Designing an antibody against a bacterial excisionase

The target is a bacterial excisionase, whose residues carry no prefix here: MNNTDVPIWEKYTLSIEEASRYFRIGEKKLRKLAEENLDSGWVIVNGNRIQIKRKQFEKIIDTLDEI

The starting antibody Fv, with its heavy (H:) and light (L:) chains each numbered sequentially: VH: QVQLVQSGAEVKKPGSSVKVSCKASGGTLGNLIISWVRQAPGQGLEWMGWIMAFAGKTNYAQKFQGRVIITADESSNTAYMELNSLKSEDTAVYYCAKDNLTLSASSLRLQIGGADIWGQGTMVTVSS VL: DIVLTQTPLSLPVSLGDQASISCRSSQSLVDSDGNSLLHWYLQKPGQSPKLLIYKASNRFSGVPDRFSGSGSGTDFTLKISRVEAEDLGVYFCSQSLSMSTITFGAGTKLELK

Co-folded model of the target and the binder:
């Protein structure tokens, strides 16, 4: 059976753990950042889980000077 | 440095619509927050709304809610402001401006920190 | 909506004078970090507005040292230590405390006596 993982840089949505590694932002800080900005177009709430739209959050990082 | 270039002046009749364009150069529209601000002749500045082009998120001033539509087309690197049901009091210069996105360190809430790049303005005259 | 009240509406000066422009907010503009989300713009005749001061007291890049902003919460002041001819125009304060609503003061016209 062919088991093919999608690399993090190709995933459309990331878990908090995956996004923490990809963006180099601590998980606790990233979760709070997502929770405080749910309406900013880069956060998906999937049941009890928060997911990050990778490409959309890349654009957020591109516009910020500090985190 | 990003520059914003707007479409030319327009003369409109009451009840019609106008759509003003704002093309970004020296940067990618998808990385920008674009505000629309108008100024009636001899009057002050009036914020109409903004768009986060990368997310398609818009906010409109309550005064313009239901009459204004702000959009962005990333393929043409252009933002648009459409104002419907025009009246004579809508005669004004319409500006697009790039707002800065900032982050509150304590709350981690995203904020707008001032508009540092402005288009040249587009005069829209509404007369019968 | 947060209302910004500017005084005076017209400020006649001679070149070399010190000028002081007030902006008062109907609500506190202080965020959770202690920053006041109040900004100052200059619009010279026939030109687009230009950012002078952001977050009450920070001069924008390229703005001369003669401009200074002060105040916090609800009361803000823009000062010009020595007015030059290029400083003439209309000064606006603006607030961005909430991303959902931005407002401007009515403006203060700085003009020669």
């Amino acid at each position: 059976m062919n088991n093919t993982d999608v690399p993090i840089w190709e995933k459309y949505t990331l878990s908090i753990e995956e996004a923490s590694r990809y963006f180099r932002i601590g998980e606790k800080k990233l979760r709070k950042l997502a929770e405080e900005n749910l309406d900013s177009g880069w956060v998906i709430v999937n049941g009890n889980r928060i997911q990050i739209k990778r490409k959309q959050f890349e654009k957020i990082i591109d516009t910020l000077d500090e985190i | 440095q990003v520059q914003l270039v707007q479409s030319g002046a327009e003369v409109k009749k009451p009840g019609s619509s106008v759509k003003v364009s704002c093309k970004a150069s020296g940067g990618t529209l998808g990385n920008l927050i674009i505000s629309w601000v108008r100024q009636a002749p001899g009057q002050g500045l009036e914020w109409m709304g903004w768009i986060m082009a990368f997310a398609g998120k818009t906010n409109y001033a309550q005064k313009f809610q239901g009459r204004v539509i702000i959009t962005a087309d990333e393929s043409s690197n252009t933002a648009y402001m459409e104002l419907n049901s025009l009246k004579s009091e809508d005669t004004a210069v319409y500006y697009c401006a790039k707002d800065n996105l900032t982050l509150s360190a304590s709350s981690l809430r995203l904020q707008i920190g001032g508009a540092d790049i402005w288009g040249q303005g587009t005069m829209v005259t509404v007369s019968s | 909506d947060i209302v910004l009240t500017q005084t005076p509406l017209s400020l006649p000066v001679s070149l070399g004078d010190q000028a002081s422009i007030s902006c008062r907010s109907s609500q506190s503009l202080v965020d959770s970090d202690g920053n006041s989300l109040l900004h100052w713009y200059l619009q010279k005749p026939g030109q687009s507005p230009k950012l002078l001061i952001y977050k009450a007291s920070n001069r924008f890049s390229g703005v001369p040292d003669r401009f200074s902003g002060s105040g916090s919460g609800t009361d803000f002041t823009l000062k010009i230590s020595r007015v030059e001819a290029e400083d003439l125009g209309v000064y606006f304060c603006s607030q961005s405390l909430s991303m959902s609503t931005i407002t401007f003061g009515a403006g203060t016209k700085l003009e020669l006596k």

Every structure and binding outcome below comes from computer prediction, and none has been measured.

1. Problem: What does H:Leu29Ser/H:Leu32Val do in CDR-H1? Solution: It brings a predicted gain. Neither leucine holds a steady contact, whereas H:Val32 packs against target Lys59 and Thr63, and H:Ser29 grazes Asp62. The shorter side chains may let the loop settle against this helix. This variant becomes the parent sequence.

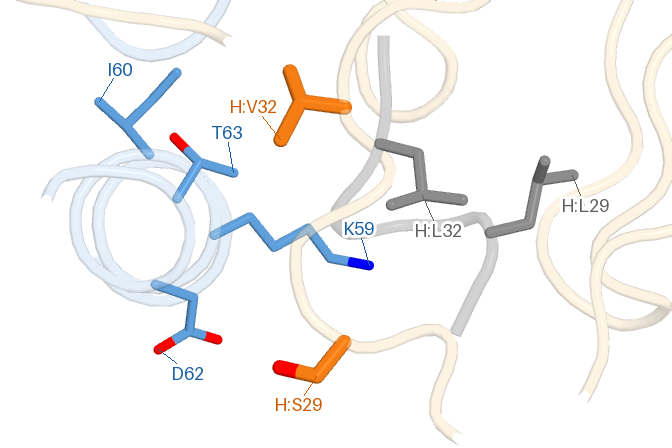
H:Leu29Ser and H:Leu32Val beside Lys59, Asp62 and Thr63, with old side chains gray, new ones orange and target residues blue. Only one of the repeated predictions is pictured each time, with dashes for its possible hydrogen bonds; some don't hold up in repeat predictions, and the text doesn't count them.

2. Problem: How does H:Gly30Met/H:Phe54Thr/H:Ala55Ser fare? Solution: Predicted binding is essentially unchanged. In CDR-H2, H:Phe54 lies against Gly41, Gln56, Lys59 and Ile60. Threonine keeps only Lys59 but hydrogen-bonds to the Ser40 backbone, perhaps an even trade. H:Met30 and H:Ser55 make little contact, and the parent sequence stays.

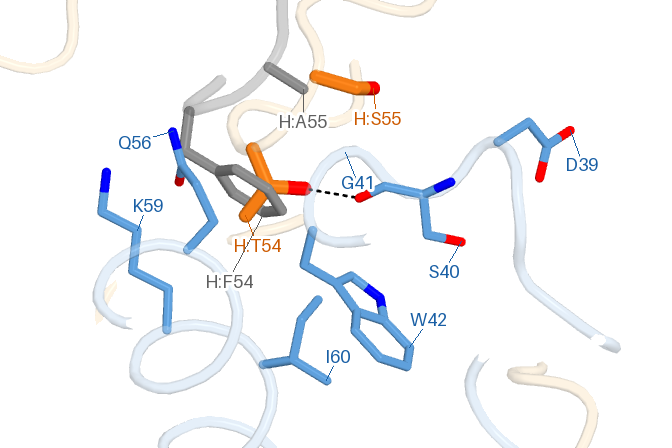
H:Phe54Thr and H:Ala55Ser near Ser40, Gly41 and Lys59.

3. Problem: What follows from H:Gly30Asp/H:Leu103Glu/H:Arg109Leu? Solution: A large predicted loss follows, with no reliable binding pose. In the parent's CDR-H3, H:Leu103 sits among Leu33, Leu64 and Ile67, greasy surroundings ill suited to glutamate. Leucine cannot reproduce the salt bridge from H:Arg109 to Glu36, and H:Asp30 would approach the like-charged Asp62. Any of these could contribute.

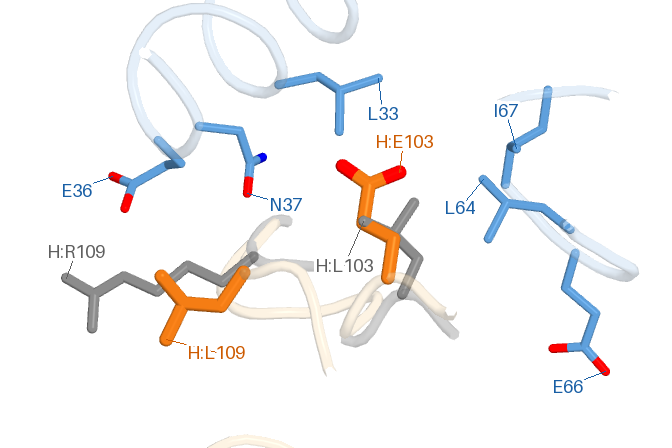
H:Leu103Glu and H:Arg109Leu laid onto the parent's pose near Leu33, Glu36, Leu64 and Ile67.

4. Problem: What happens with H:Leu101Asn/H:Ser106Asp? Solution: The predicted loss is large, and the antibody's placement becomes uncertain. H:Leu101 packs on Ile60, a poor partner for polar asparagine. H:Ser106 bonds to Lys32 through its backbone, which aspartate also has, so position 101 is the likelier cause.

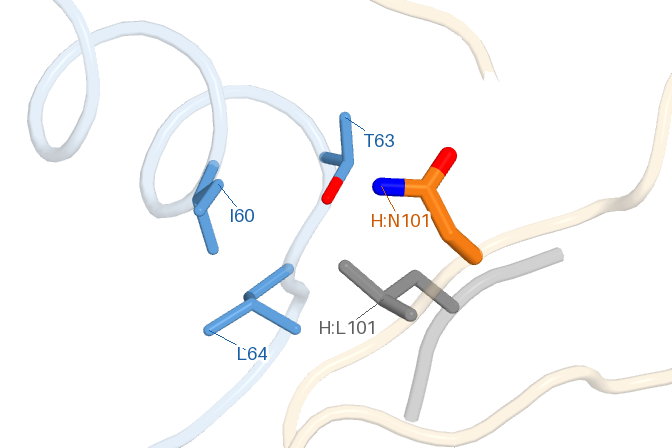
H:Leu101Asn beside Ile60, Thr63 and Leu64.

5. Problem: How does H:Ala55Val/H:Leu103Lys/H:Ser106Ile/H:Leu108Ile compare? Solution: It suffers a large predicted loss and has no dependable pose. Lysine brings charge to the hydrophobic patch around H:Leu103. Isoleucine's branching might disturb how H:Leu108 rests on Lys29, Lys32 and Leu33 while its backbone bonds to Asn37. The effects of the replacements cannot be separated.

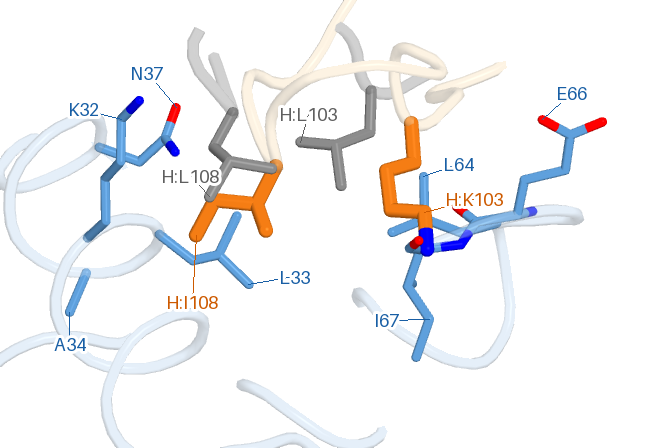
H:Leu108Ile and H:Leu103Lys laid onto the parent's pose near Lys32, Leu33, Asn37 and Leu64.

6. Problem: What comes of H:Gly30Met/H:Ala55Ser/H:Leu103Ile/H:Leu110Phe? Solution: The result is a predicted gain. H:Phe110 keeps leucine's contacts with Asn37 and Ile60, gives up Leu64, and reaches Ser40 and Trp42, an appealing neighbor for an aromatic ring. H:Leu101 picks up Leu64. H:Ile103 preserves the hydrophobic packing, H:Ser55 hydrogen-bonds to the Ser40 backbone, and H:Met30 has no steady partner. All four replacements enter the parent sequence.

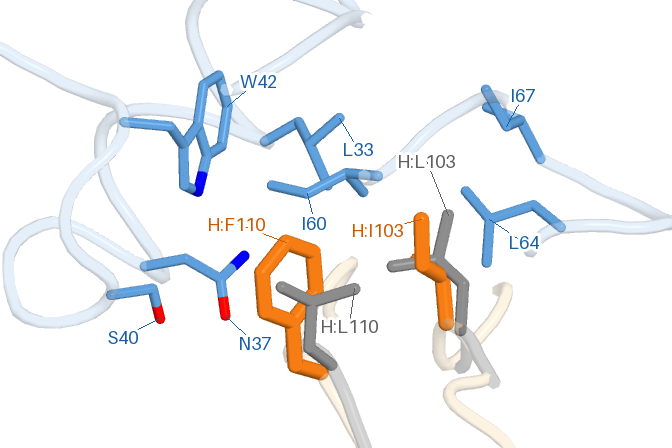
H:Leu110Phe and H:Leu103Ile among Leu33, Asn37, Trp42, Leu64 and Ile67.

7. Problem: What is the effect of H:Phe54Thr/H:Gly113Thr/H:Ala115Ser? Solution: Predicted binding improves. H:Thr54 loses Ile60 but keeps Lys59, takes over the Ser40 backbone bond from H:Ser55, and bonds to Gln56 through its own backbone. H:Val32 now reaches Ile60. Threonine also appears in the neutral variant 2, so its context may matter, as may the CDR-H3 replacements, which make no steady target contact. This variant becomes the parent sequence.

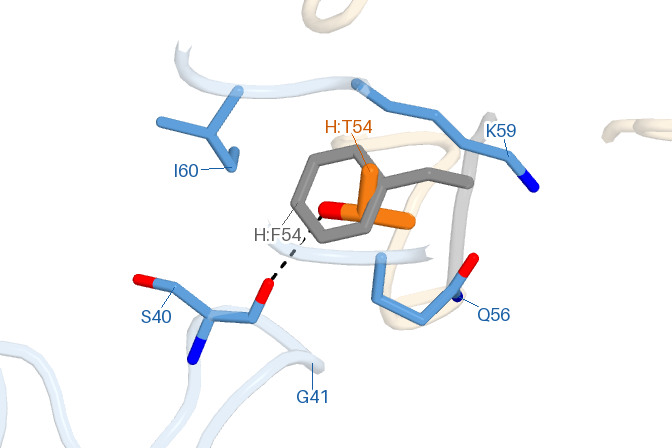
H:Phe54Thr beside Ser40, Gln56, Lys59 and Ile60.

8. Problem: Where does H:Ser29Gly/H:Lys98Val/H:Leu101Gly/H:Ser106Tyr lead? Solution: It leads to a large predicted loss, without a trustworthy pose. Glycines remove the side chains that meet Asp62 (H:Ser29) and Ile60, Thr63 and Leu64 (H:Leu101), and may loosen both loops. H:Lys98 only brushes Thr63 and H:Ser106 binds through its backbone, so those replacements are harder to interpret.

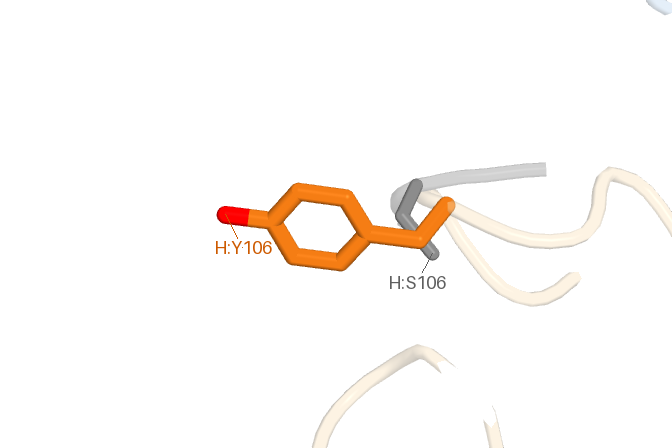
H:Ser106Tyr laid onto the parent's pose, with no target residue close enough to draw.

9. Problem: What about H:Leu101Phe/H:Arg109Leu? Solution: Again the predicted loss is large, and no convincing pose emerges. Phenylalanine is hydrophobic but may be too bulky for leucine's place against Ile60, Thr63 and Leu64. As in variant 3, H:Leu109 cannot form the Glu36 salt bridge.

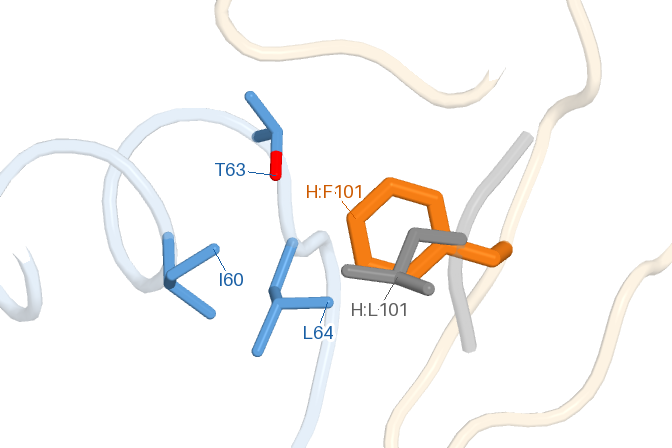
H:Leu101Phe beside Ile60, Thr63 and Leu64.

10. Problem: What does restoring two leucines with H:Val32Leu/H:Ile103Leu do? Solution: It gives a predicted loss. H:Leu32 lacks valine's packing on Ile60 and Thr63, while H:Leu103 keeps Leu33 and Ile67 but misses Leu64. Leucine at 103 does reach Leu64 in earlier designs, so position 32 offers the more consistent explanation, echoing variant 1.

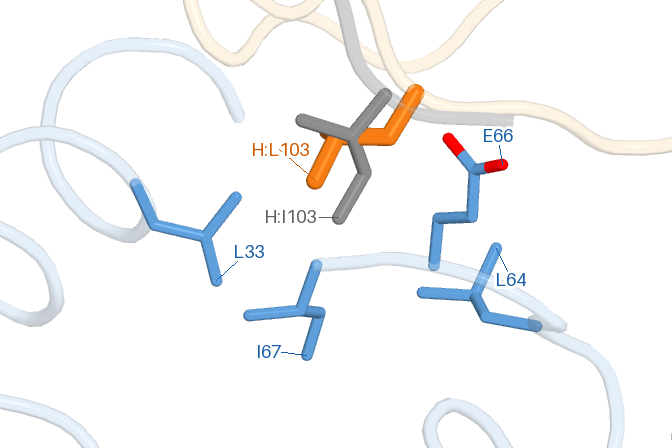
H:Ile103Leu beside Leu33, Leu64 and Ile67.

11. Problem: How does H:Thr28Tyr/H:Met30Ile/H:Thr54Ser perform? Solution: A loss is predicted. H:Met30 touches Lys59 in the current parent, and isoleucine does not. H:Ser54 retains Gln56 and Lys59 but drops the Ser40 bond, suggesting that threonine's methyl group helps orient the hydroxyl. H:Tyr28 finds no partner, and a salt bridge from H:Lys57 to Asp39 also disappears.

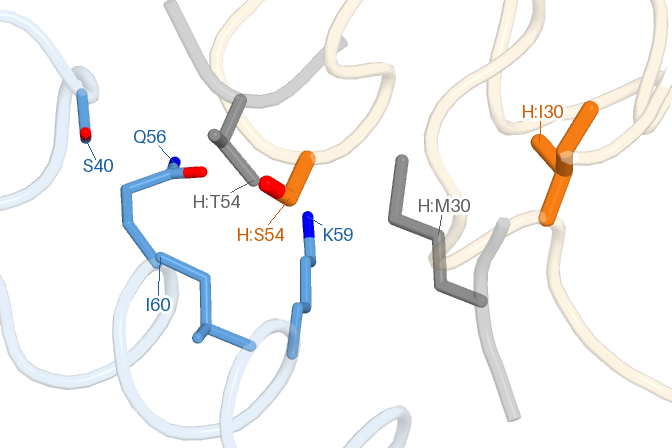
H:Thr54Ser and H:Met30Ile near Ser40, Gln56 and Lys59.

12. Problem: What results from H:Ser55Tyr/H:Phe110Val? Solution: The variant shows a large predicted loss and cannot be placed with confidence. Tyrosine may crowd the spot where H:Ser55 meets Ser40. Valine is probably too short to span Asn37, Ser40, Trp42 and Ile60 as H:Phe110 does.

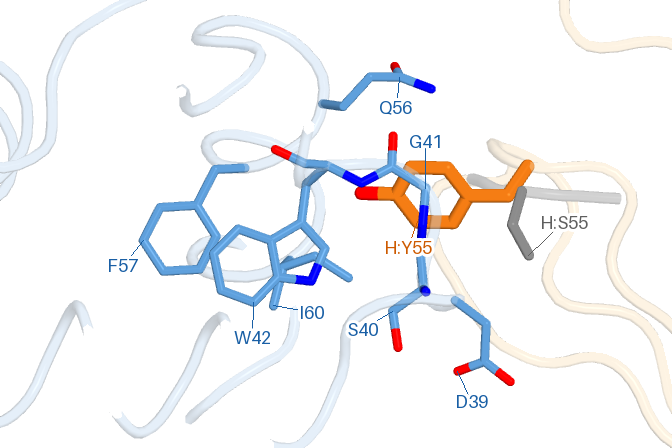
H:Ser55Tyr laid onto the parent's pose near Ser40, Gly41 and Gln56.

13. Problem: How does H:Ser29Arg/H:Leu101Ile/H:Ser106Tyr/H:Phe110Leu turn out? Solution: It incurs a large predicted loss. H:Ile101 leaves Ile60 and only skims Thr63 and Leu64, while H:Leu110 keeps its backbone bond to Asn37 but loses the ring's packing. H:Arg29 bonds to the Asp62 backbone and H:Tyr106 retains the Lys32 bond, so weakened packing is the likelier explanation.

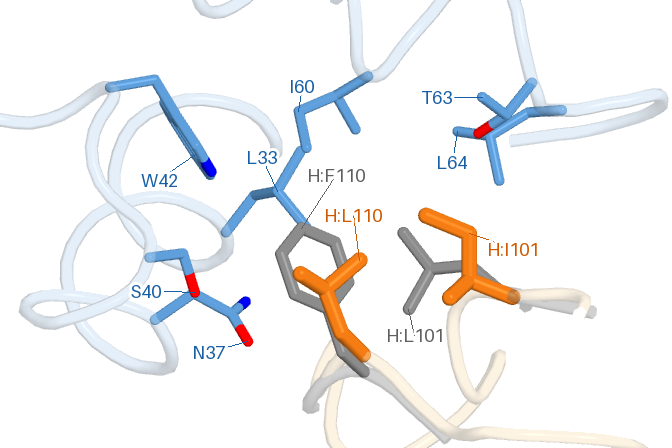
H:Phe110Leu and H:Leu101Ile near Asn37, Trp42, Ile60 and Leu64.

14. Problem: What changes with H:Thr28Glu/H:Lys57Gly? Solution: The prediction is a loss. Glycine removes the packing and salt bridge between H:Lys57 and Asp39, and position 28 still has no steady contact. H:Ser55 gains contacts as H:Thr54 loses its hydrogen bonds, suggesting that CDR-H2 shifts without the lysine.

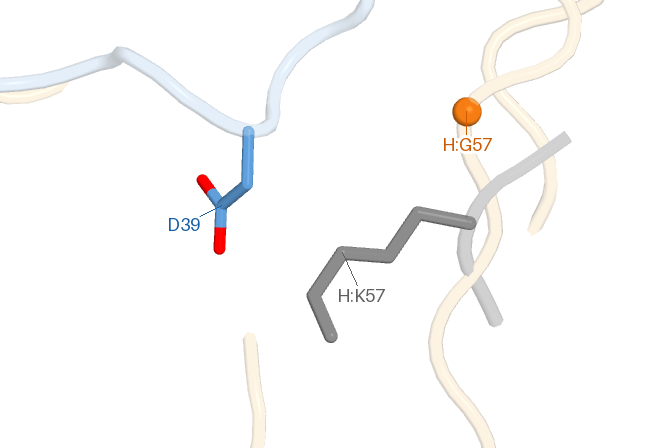
H:Lys57Gly beside Asp39.

15. Problem: What does H:Ser55Ala/H:Ile103Leu/H:Leu108Phe produce? Solution: It produces a large predicted loss. H:Ala55 still meets Ser40, and H:Phe108 keeps leucine's contacts while adding Glu36. As in variant 10, H:Leu103 misses Leu64 and the bond from H:Thr54 to Gln56 goes. These contacts do not fully explain so steep a drop.

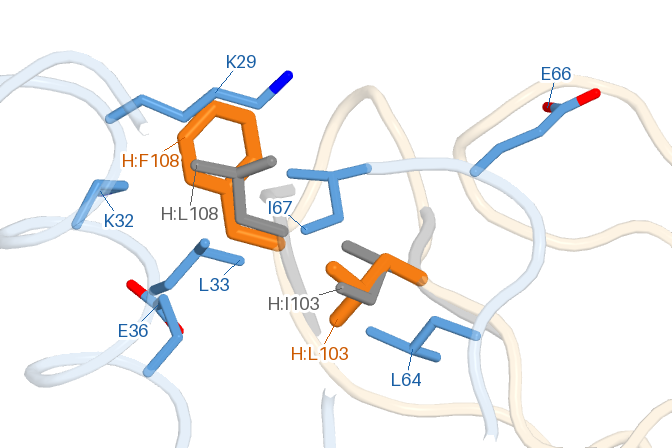
H:Leu108Phe and H:Ile103Leu near Lys29, Lys32, Leu33 and Leu64.

16. Problem: What happens with H:Ser29Phe/H:Ser55Leu/H:Ser107Thr? Solution: A large loss is predicted. H:Phe29 loses serine's contact with Asp62. H:Leu55 trades Ser40 for Gly41, Gln56 and Ile60, and its bulk may displace the loop, since H:Met52 and H:Thr54 also lose their hold on Ser40. H:Thr107, like serine, only grazes Lys32 and Glu36.

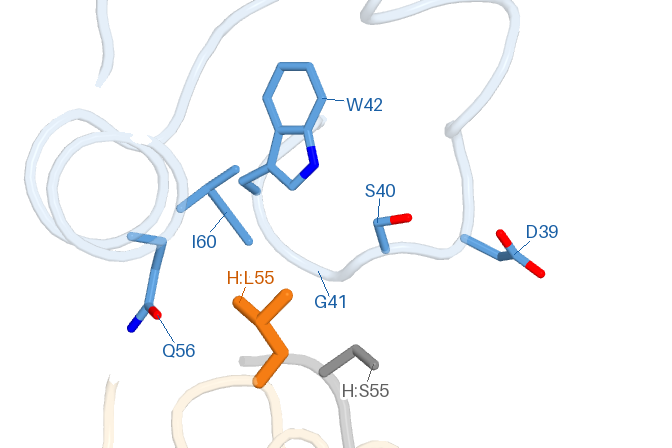
H:Ser55Leu near Ser40, Gly41, Gln56 and Ile60.

The best design overall is variant 7, which carries the replacements of variants 1 and 6 and shows a large predicted gain over the start: VH: QVQLVQSGAEVKKPGSSVKVSCKASGGTSMNVIISWVRQAPGQGLEWMGWIMATSGKTNYAQKFQGRVIITADESSNTAYMELNSLKSEDTAVYYCAKDNLTISASSLRFQITGSDIWGQGTMVTVSS VL: DIVLTQTPLSLPVSLGDQASISCRSSQSLVDSDGNSLLHWYLQKPGQSPKLLIYKASNRFSGVPDRFSGSGSGTDFTLKISRVEAEDLGVYFCSQSLSMSTITFGAGTKLELK

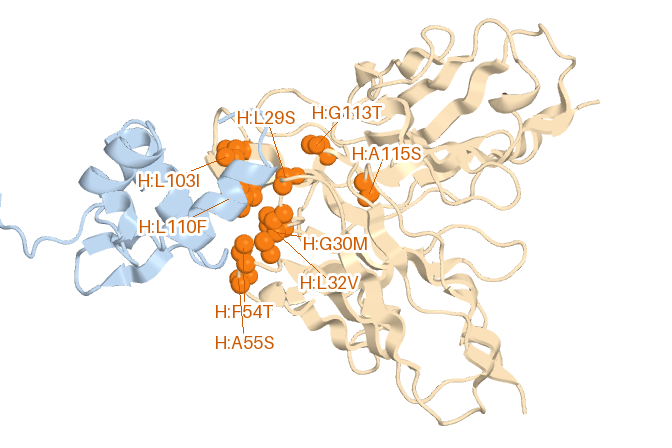
The whole final complex, with the target pale blue, the antibody pale orange and side chains that differ from the start as orange spheres.

What does this target want? Every variant combines replacements, so individual preferences are inferences. The predictions favor a hydrophobic CDR-H3 core: H:Leu101 on Ile60, Thr63 and Leu64; H:Ile103 on Leu33, Leu64 and Ile67; H:Leu108 on Lys29, Lys32 and Leu33; and H:Phe110 reaching Trp42. Backbone bonds from H:Ser106 to Lys32, and from H:Leu108 and H:Phe110 to Asn37, accompany that packing.

Around this core, they favor compact side chains: H:Ser29 and H:Val32 against the target helix, and H:Thr54 and H:Ser55 beside Ser40. They also favor keeping the salt bridges from H:Lys57 to Asp39 and H:Arg109 to Glu36. Framework H:Glu74 pairs with Lys59 too, though it is never varied.

The predictions argue against charge at H:103, bulk at H:29 or H:55, leucine at H:32 and a smaller side chain at H:110. Every variant that replaces H:Leu101 or H:Leu108 shows a large predicted loss, even with another hydrophobic residue, so shape appears to matter as well as greasiness.